User: The target is an L,D-TPase catalytic domain-containing protein.

Target sequence: MPTLVFSNAYRTLAWPALGLKWSARSGPWGEGELPAGRYLIGRREIVPYSSRVPEGFRDGSGQGYFVPIYPTFPTHRGKDGRLGIHPDGNKPGTRGCIGIQREHAKDFYEHIVKTPINAHLTLEVR

Starting nanobody: QWQLVESGGGLVQAGGSLRLSCTASGFTLSDYYVGWYRQTAGNEREWVAFILSGGETHYADSVKGRFTISRDNAKNTVYLQMNSLKPEDTAVYYCAAFDPFDAQKLHWGQGTPVTVSS

A model of the two together, with the target as the first chain:
């Protein structure tokens, strides 16, 4: 079972083992929403919560993060830059990443970073 | 010109071990994230392990704790150490190298068969 489940249709990122959900969306900009499939999460490559991320990856505090993801299947995605999970910035929508609703995006980050690094986290996109 | 070659497959008794190798020629494997997949007759390939270019590893639940993926950049090679093998691990094993900026740009090997007898 995947650790995280993102639903394009329901606009939710879920962590079923923790009973958590966040409002999130992928697209509609760029190449549109993420294709369905399994993605790896680059835990050691996370850009930590800070002001050093682009404005589009920041929550309402002026800070944000970037959690890289990698498809396990061939896809056109990635041509516009790295794919990831980040706060949905000042304009709703993304160019293909998963943008978590700004008011709750830091909560997701806090759960990710406190999960032991040797725990393998995976993402399923539906 | 760009090639991945798997080796190390064979016949082994249940509980045994094998080490698979995936060696690249014509490109630098350390620029890619690399996965091992396996395929049984009549089924789609399923991934079993990945190693990211920075060394982070990922495993499918069915092999976690038994298989170890590793990378030797000097040999342009990725390995899959398979321990405590079970009959259900019987499959053709493939490696694939994915460009982290364009997952459509990938290289597949030809596969190496593994048979685990009970």

All structures and outcomes here are computed predictions, not laboratory measurements.

How does the binder fare with p.Ser53Val + p.Gly54Lys + p.Gln104Ser?

Model: It ranks better and becomes the template, the design that further replacements build on and are compared with. In CDR2, Val53 gains a slight contact with target Glu45, which Lys54 grazes as glycine does. In CDR3, Ser104 keeps glutamine's hydrogen bonds to target Thr75 and His76 but loses the Thr75 packing. No single replacement can be credited.

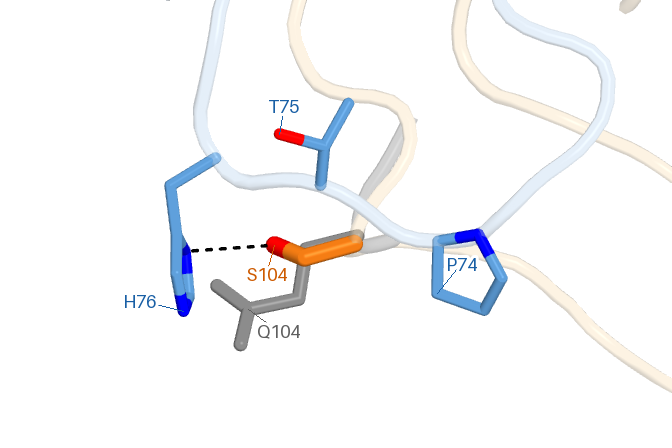
Binder p.Gln104Ser, old side chain gray and new orange, with target Pro74, Thr75 and His76 in blue. Each close-up shows one of several predicted models, with close polar atoms joined by dashes; the discussion ignores those that don't recur across predictions.

User: What about p.Leu52Ile in CDR2?

Model: Predicted binding is far weaker. Leu52 rests against target Tyr70, whereas the mutant cannot be placed reliably. Isoleucine is equally large and hydrophobic but branches nearer the backbone, so shape probably matters.

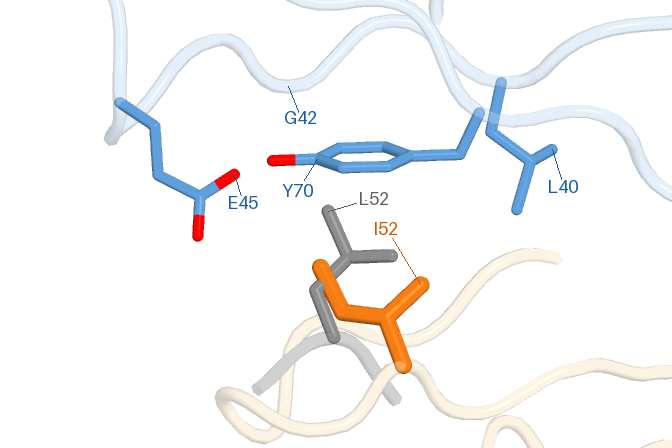
Binder p.Leu52Ile beside target Leu40 and Tyr70.

User: And p.Tyr33Ile + p.Phe50Ala + p.Leu52Ile?

Model: This mutant ranks far worse, with no dependable structure. In the template, CDR1's Tyr33 meets target Tyr70 and Pro71, while CDR2's Phe50 covers target Leu40 and Thr72. Losing both rings may hurt, but p.Leu52Ile alone is already damaging.

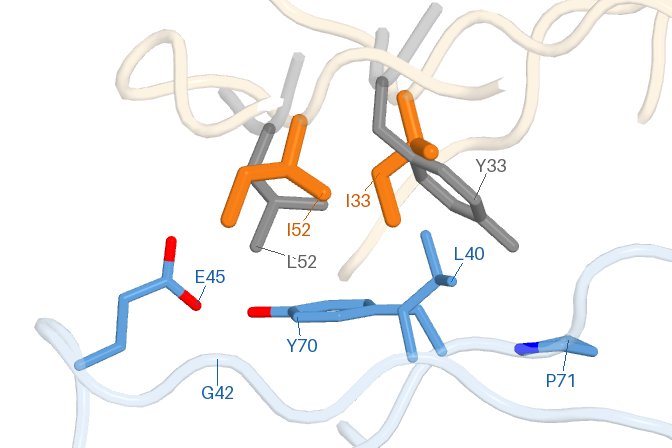
Binder p.Tyr33Ile + p.Leu52Ile near target Leu40, Tyr70 and Pro71.

User: What does p.Phe98Thr do in CDR3?

Model: The predicted effect is strongly negative. Phe98 lies against target Thr72 and Phe73. The mutant's contacts are uncertain, but a small, polar threonine probably cannot fill the ring's space.

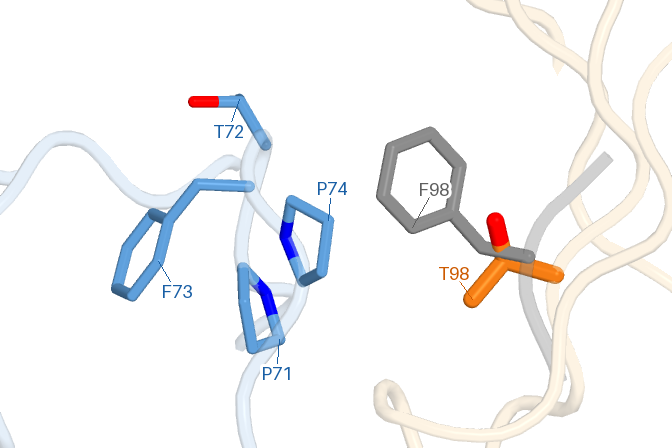
Binder p.Phe98Thr with target Thr72 and Phe73.

User: How about p.Glu56Tyr + p.Thr57Ser + p.Asp102Thr?

Model: It is much less likely to bind, by the model, and its placement is unresolved. In the template's CDR2, Glu56 hydrogen-bonds to the backbone of target Arg43 and Arg44, and Thr57's backbone to target His120. CDR3's Asp102 only skims the target. Losing an acid beside two arginines is a plausible cause, though not isolated.

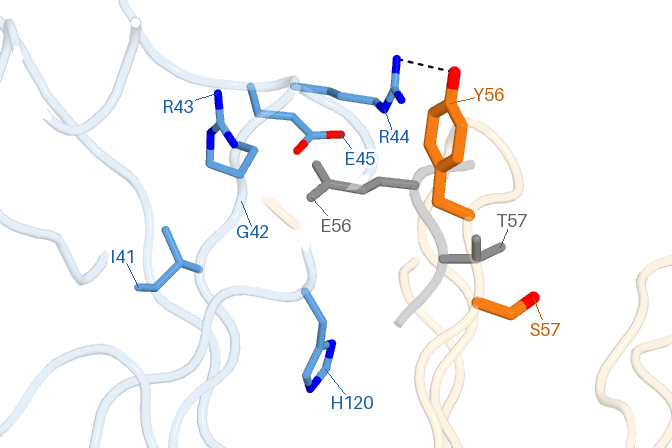
Binder p.Glu56Tyr + p.Thr57Ser near target Arg43, Arg44 and His120.

User: And p.Tyr33Trp + p.Phe98Tyr + p.Asp102His?

Model: The combination is predicted to be highly deleterious, leaving no trustworthy complex. Positions 33 and 98 stay aromatic, but a larger ring or an added hydroxyl may fit poorly along target Tyr70 to Phe73. His102 could also contribute.

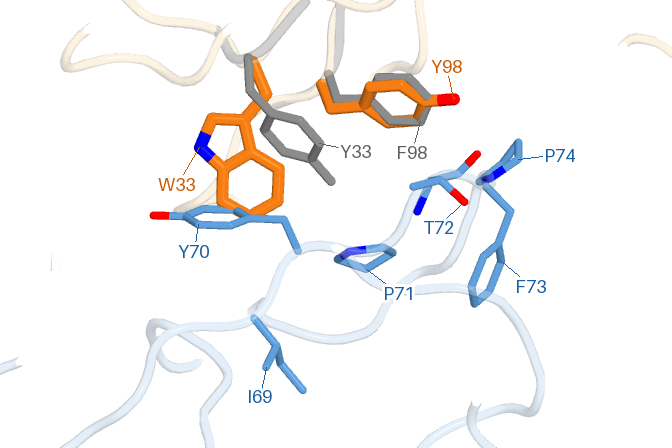
Binder p.Tyr33Trp + p.Phe98Tyr overlaid on the template's pose, with target Tyr70 to Phe73.

User: What happens with p.Tyr33Val alone?

Model: It ranks far worse, and its binding mode is unclear. Tyr33 both nestles against target Tyr70 and Pro71 and hydrogen-bonds to that proline's backbone. Valine lacks the reach and the hydroxyl, which likely explains the drop.

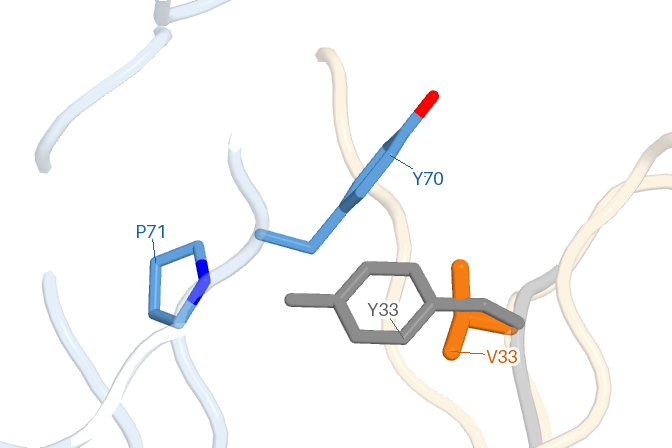
Binder p.Tyr33Val overlaid on the template's pose, with target Tyr70 and Pro71.

User: What of p.Phe50Leu + p.Leu52Met + p.Lys54Arg?

Model: Predicted binding is much weaker, with no reliable new contacts. Arginine preserves the charge near target Glu45, so suspicion falls more on positions 50 and 52, whose fit against target Leu40, Thr72 and Tyr70 may require more than hydrophobicity.

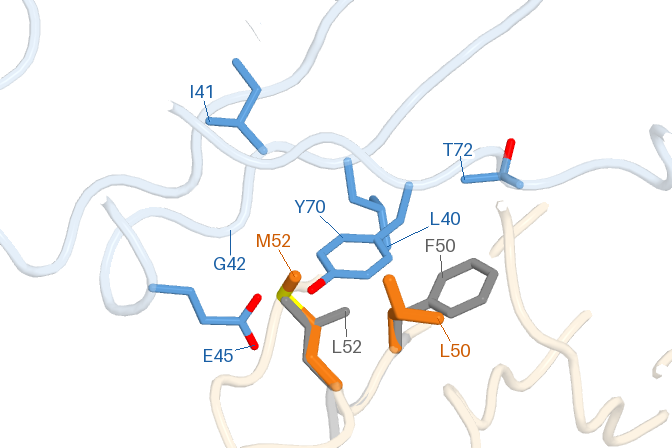
Binder p.Phe50Leu + p.Leu52Met superimposed on the template's pose, with target Leu40, Tyr70 and Thr72.

User: How does p.His58Phe in CDR2 fare?

Model: It is predicted to be beneficial and becomes the template. Phe58 gives up histidine's hydrogen bond to the backbone of target Ile41, keeps the packing against target Leu40 and His120, and adds Thr122. A less polar ring apparently suits this patch, even though binder Trp47 loses its packing with target Leu40 and Thr72, and binder Glu56 with target Gly42.

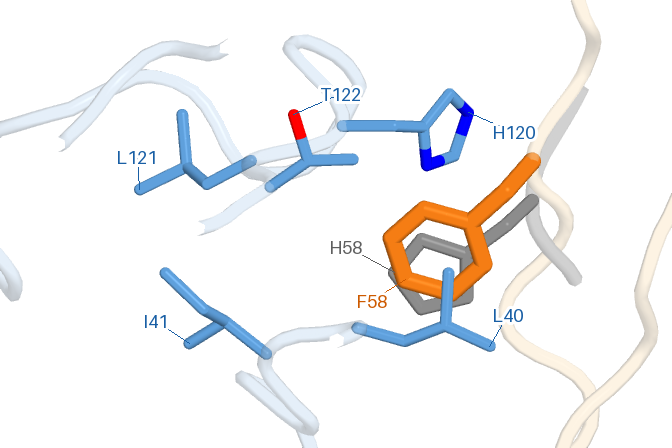
Binder p.His58Phe among target Leu40, Ile41, His120 and Thr122.

User: And p.Leu52Phe?

Model: This ranks far worse. Leu52 now sits against target Leu40 as well as Tyr70. The mutant's geometry is uncertain, but a rigid ring, like isoleucine, may be the wrong shape for that space.

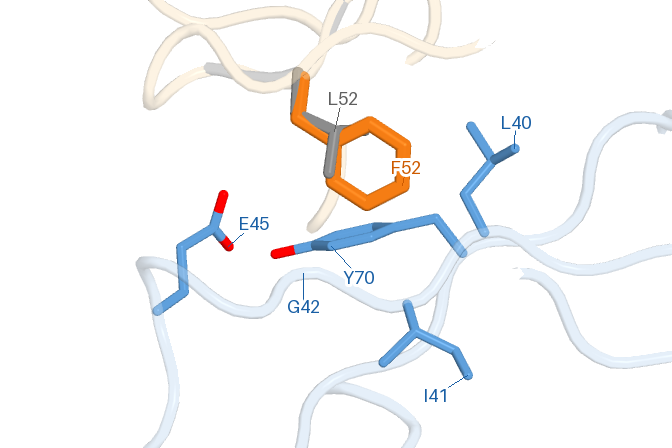
Binder p.Leu52Phe overlaid on the template's pose, with target Leu40 and Tyr70.

User: What about p.Phe101Tyr in CDR3?

Model: Predicted binding is stronger, making this the template. Phenylalanine contacts target Gly81 and Arg82, while tyrosine retains only Arg82. Elsewhere, binder Trp47 regains target Thr72. No hydrogen bond appears for the added hydroxyl, so the local contacts do not explain the gain.

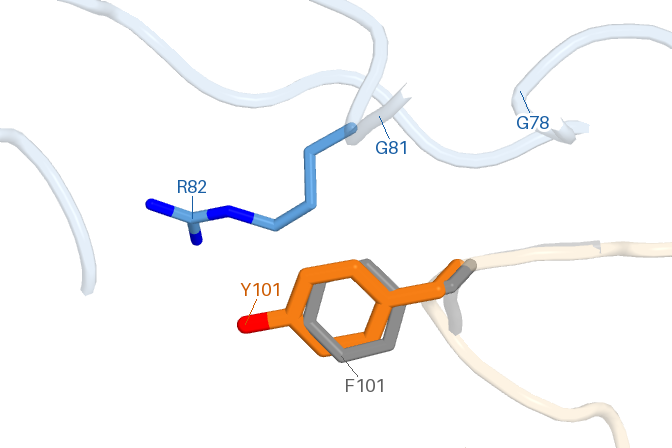
Binder p.Phe101Tyr beside target Gly81 and Arg82.

User: And its neighbor, p.Pro100Asp?

Model: The predicted effect is sharply negative, and no clear complex emerges. Pro100 leans on target Tyr70. Aspartate probably loosens CDR3 while bringing a charge to a nonpolar contact.

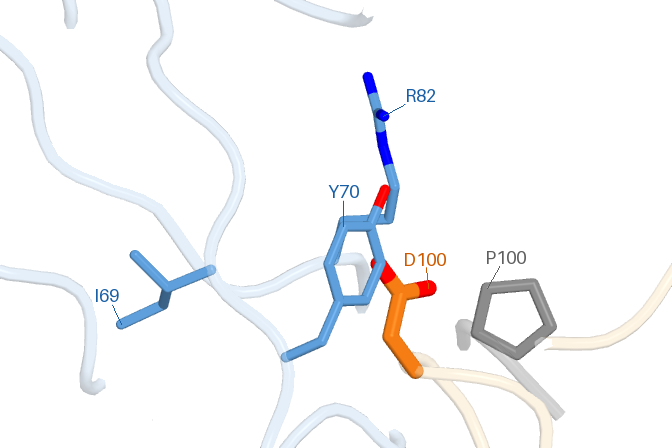
Binder p.Pro100Asp superimposed on the template's pose, with target Ile69, Tyr70 and Arg82.

User: What does p.Thr57Ile do?

Model: It is predicted to be neutral, so the template keeps threonine. Both residues hydrogen-bond to target His120 through their backbone, which presumably leaves the side chain some freedom.

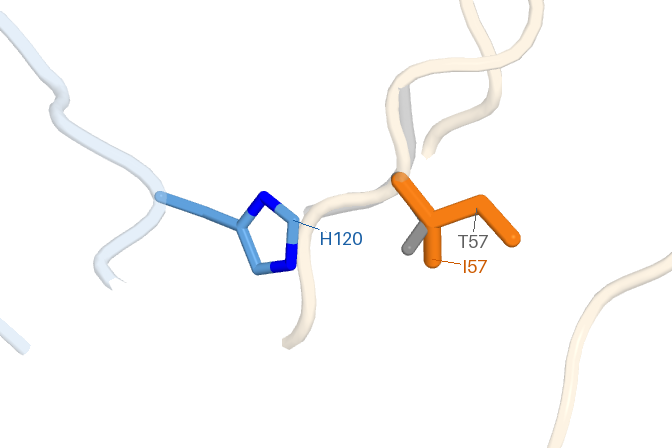
Binder p.Thr57Ile next to target His120.

User: How about p.Leu52Ile + p.Thr57Asn + p.Ala103Lys?

Model: By the model, this mutant is far less likely to bind, and its orientation is uncertain. Lysine may crowd the spot where CDR3's Ala103 meets target Pro71, while Asn57 could in principle keep the backbone bond. However, p.Leu52Ile may account for the loss by itself.

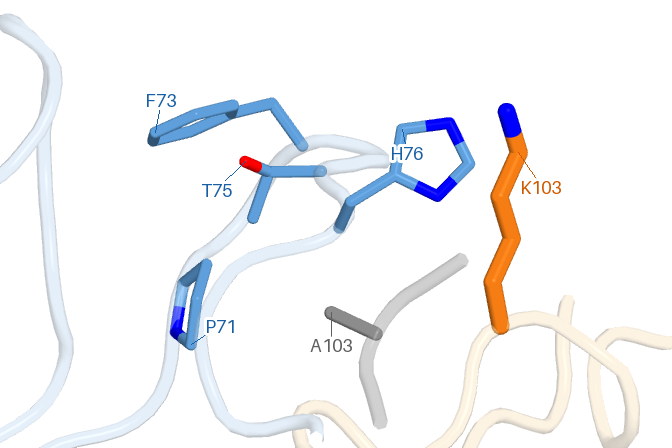
Binder p.Ala103Lys overlaid on the template's pose, with target Pro71, Phe73 and His76.

User: And p.Tyr101Gln?

Model: It ranks about the same and is not kept. Tyrosine's packing against target Arg82 gives way to glancing contacts with Gly78, Gly81 and Arg82, and binder Ser104 loses its hydrogen bond to target His76. A ring seems dispensable here.

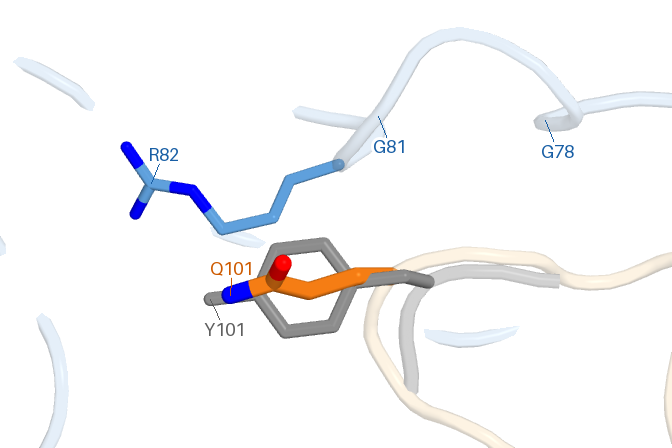
Binder p.Tyr101Gln near target Gly78, Gly81 and Arg82.

User: What happens with p.Tyr33Leu + p.Tyr101Phe + p.Asp102Glu?

Model: Predicted binding is far weaker, without a credible arrangement of the complex. The mutant undoes the favorable replacement at 101 and lengthens Asp102, which now lies against target Lys79. Given the p.Tyr33Val result, losing Tyr33's ring and its bond to target Pro71 is the likeliest main cause.

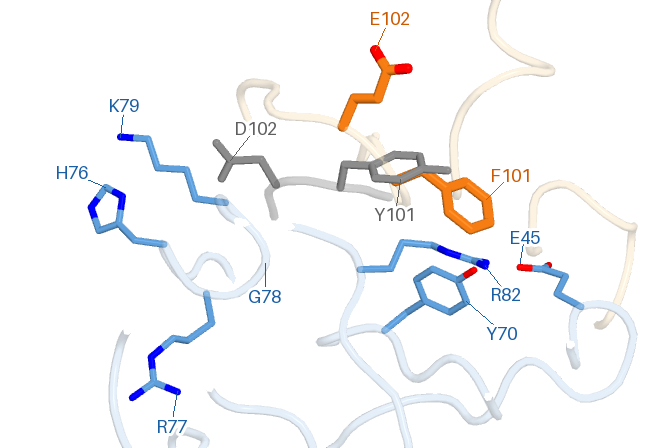
Binder p.Tyr101Phe + p.Asp102Glu superimposed on the template's pose, with target Lys79 and Arg82.

User: And p.Tyr101Glu?

Model: The predicted effect is neutral, and Tyr101 stays. Glutamate keeps the packing against target Arg82 and adds a salt bridge to it, but binder Ser104 loses its hydrogen bond to target His76. These changes may offset each other.

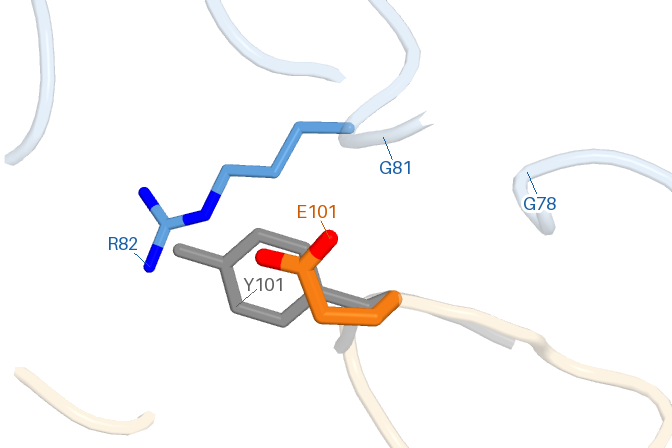
Binder p.Tyr101Glu beside target Gly78, Gly81 and Arg82.

User: Which design ranks best overall?

Model: The one carrying p.Ser53Val + p.Gly54Lys + p.His58Phe + p.Phe101Tyr + p.Gln104Ser. It ranks far better than the start, and its interface is predicted with confidence.

Its sequence: QWQLVESGGGLVQAGGSLRLSCTASGFTLSDYYVGWYRQTAGNEREWVAFILVKGETFYADSVKGRFTISRDNAKNTVYLQMNSLKPEDTAVYYCAAFDPYDASKLHWGQGTPVTVSS

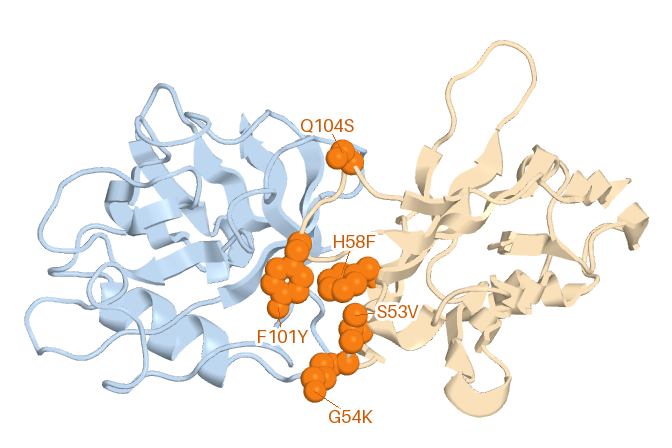
The whole complex, target pale blue and binder pale orange, with side chains that differ from the start as orange spheres.

User: What does this target want from a binder?

Model: The predictions favor closely fitting aromatic and nonpolar side chains over target Leu40 and Tyr70 to Phe73. Single replacements point to binder Tyr33, Leu52, Phe98 and Pro100 as carrying the interface, and favor phenylalanine over histidine at 58. Binder Phe50 and Glu56 also look worth keeping, though that evidence comes only from combinations, as does the support for Val53, Lys54 and Ser104.

There is more freedom at binder position 57, which accepts threonine or isoleucine, and at 101, where tyrosine, glutamine and glutamate rank alike. The predictions argue against shrinking the binder's rings at 33 and 98, putting an acid at 100, or reshaping Leu52, even with a replacement as mild as isoleucine.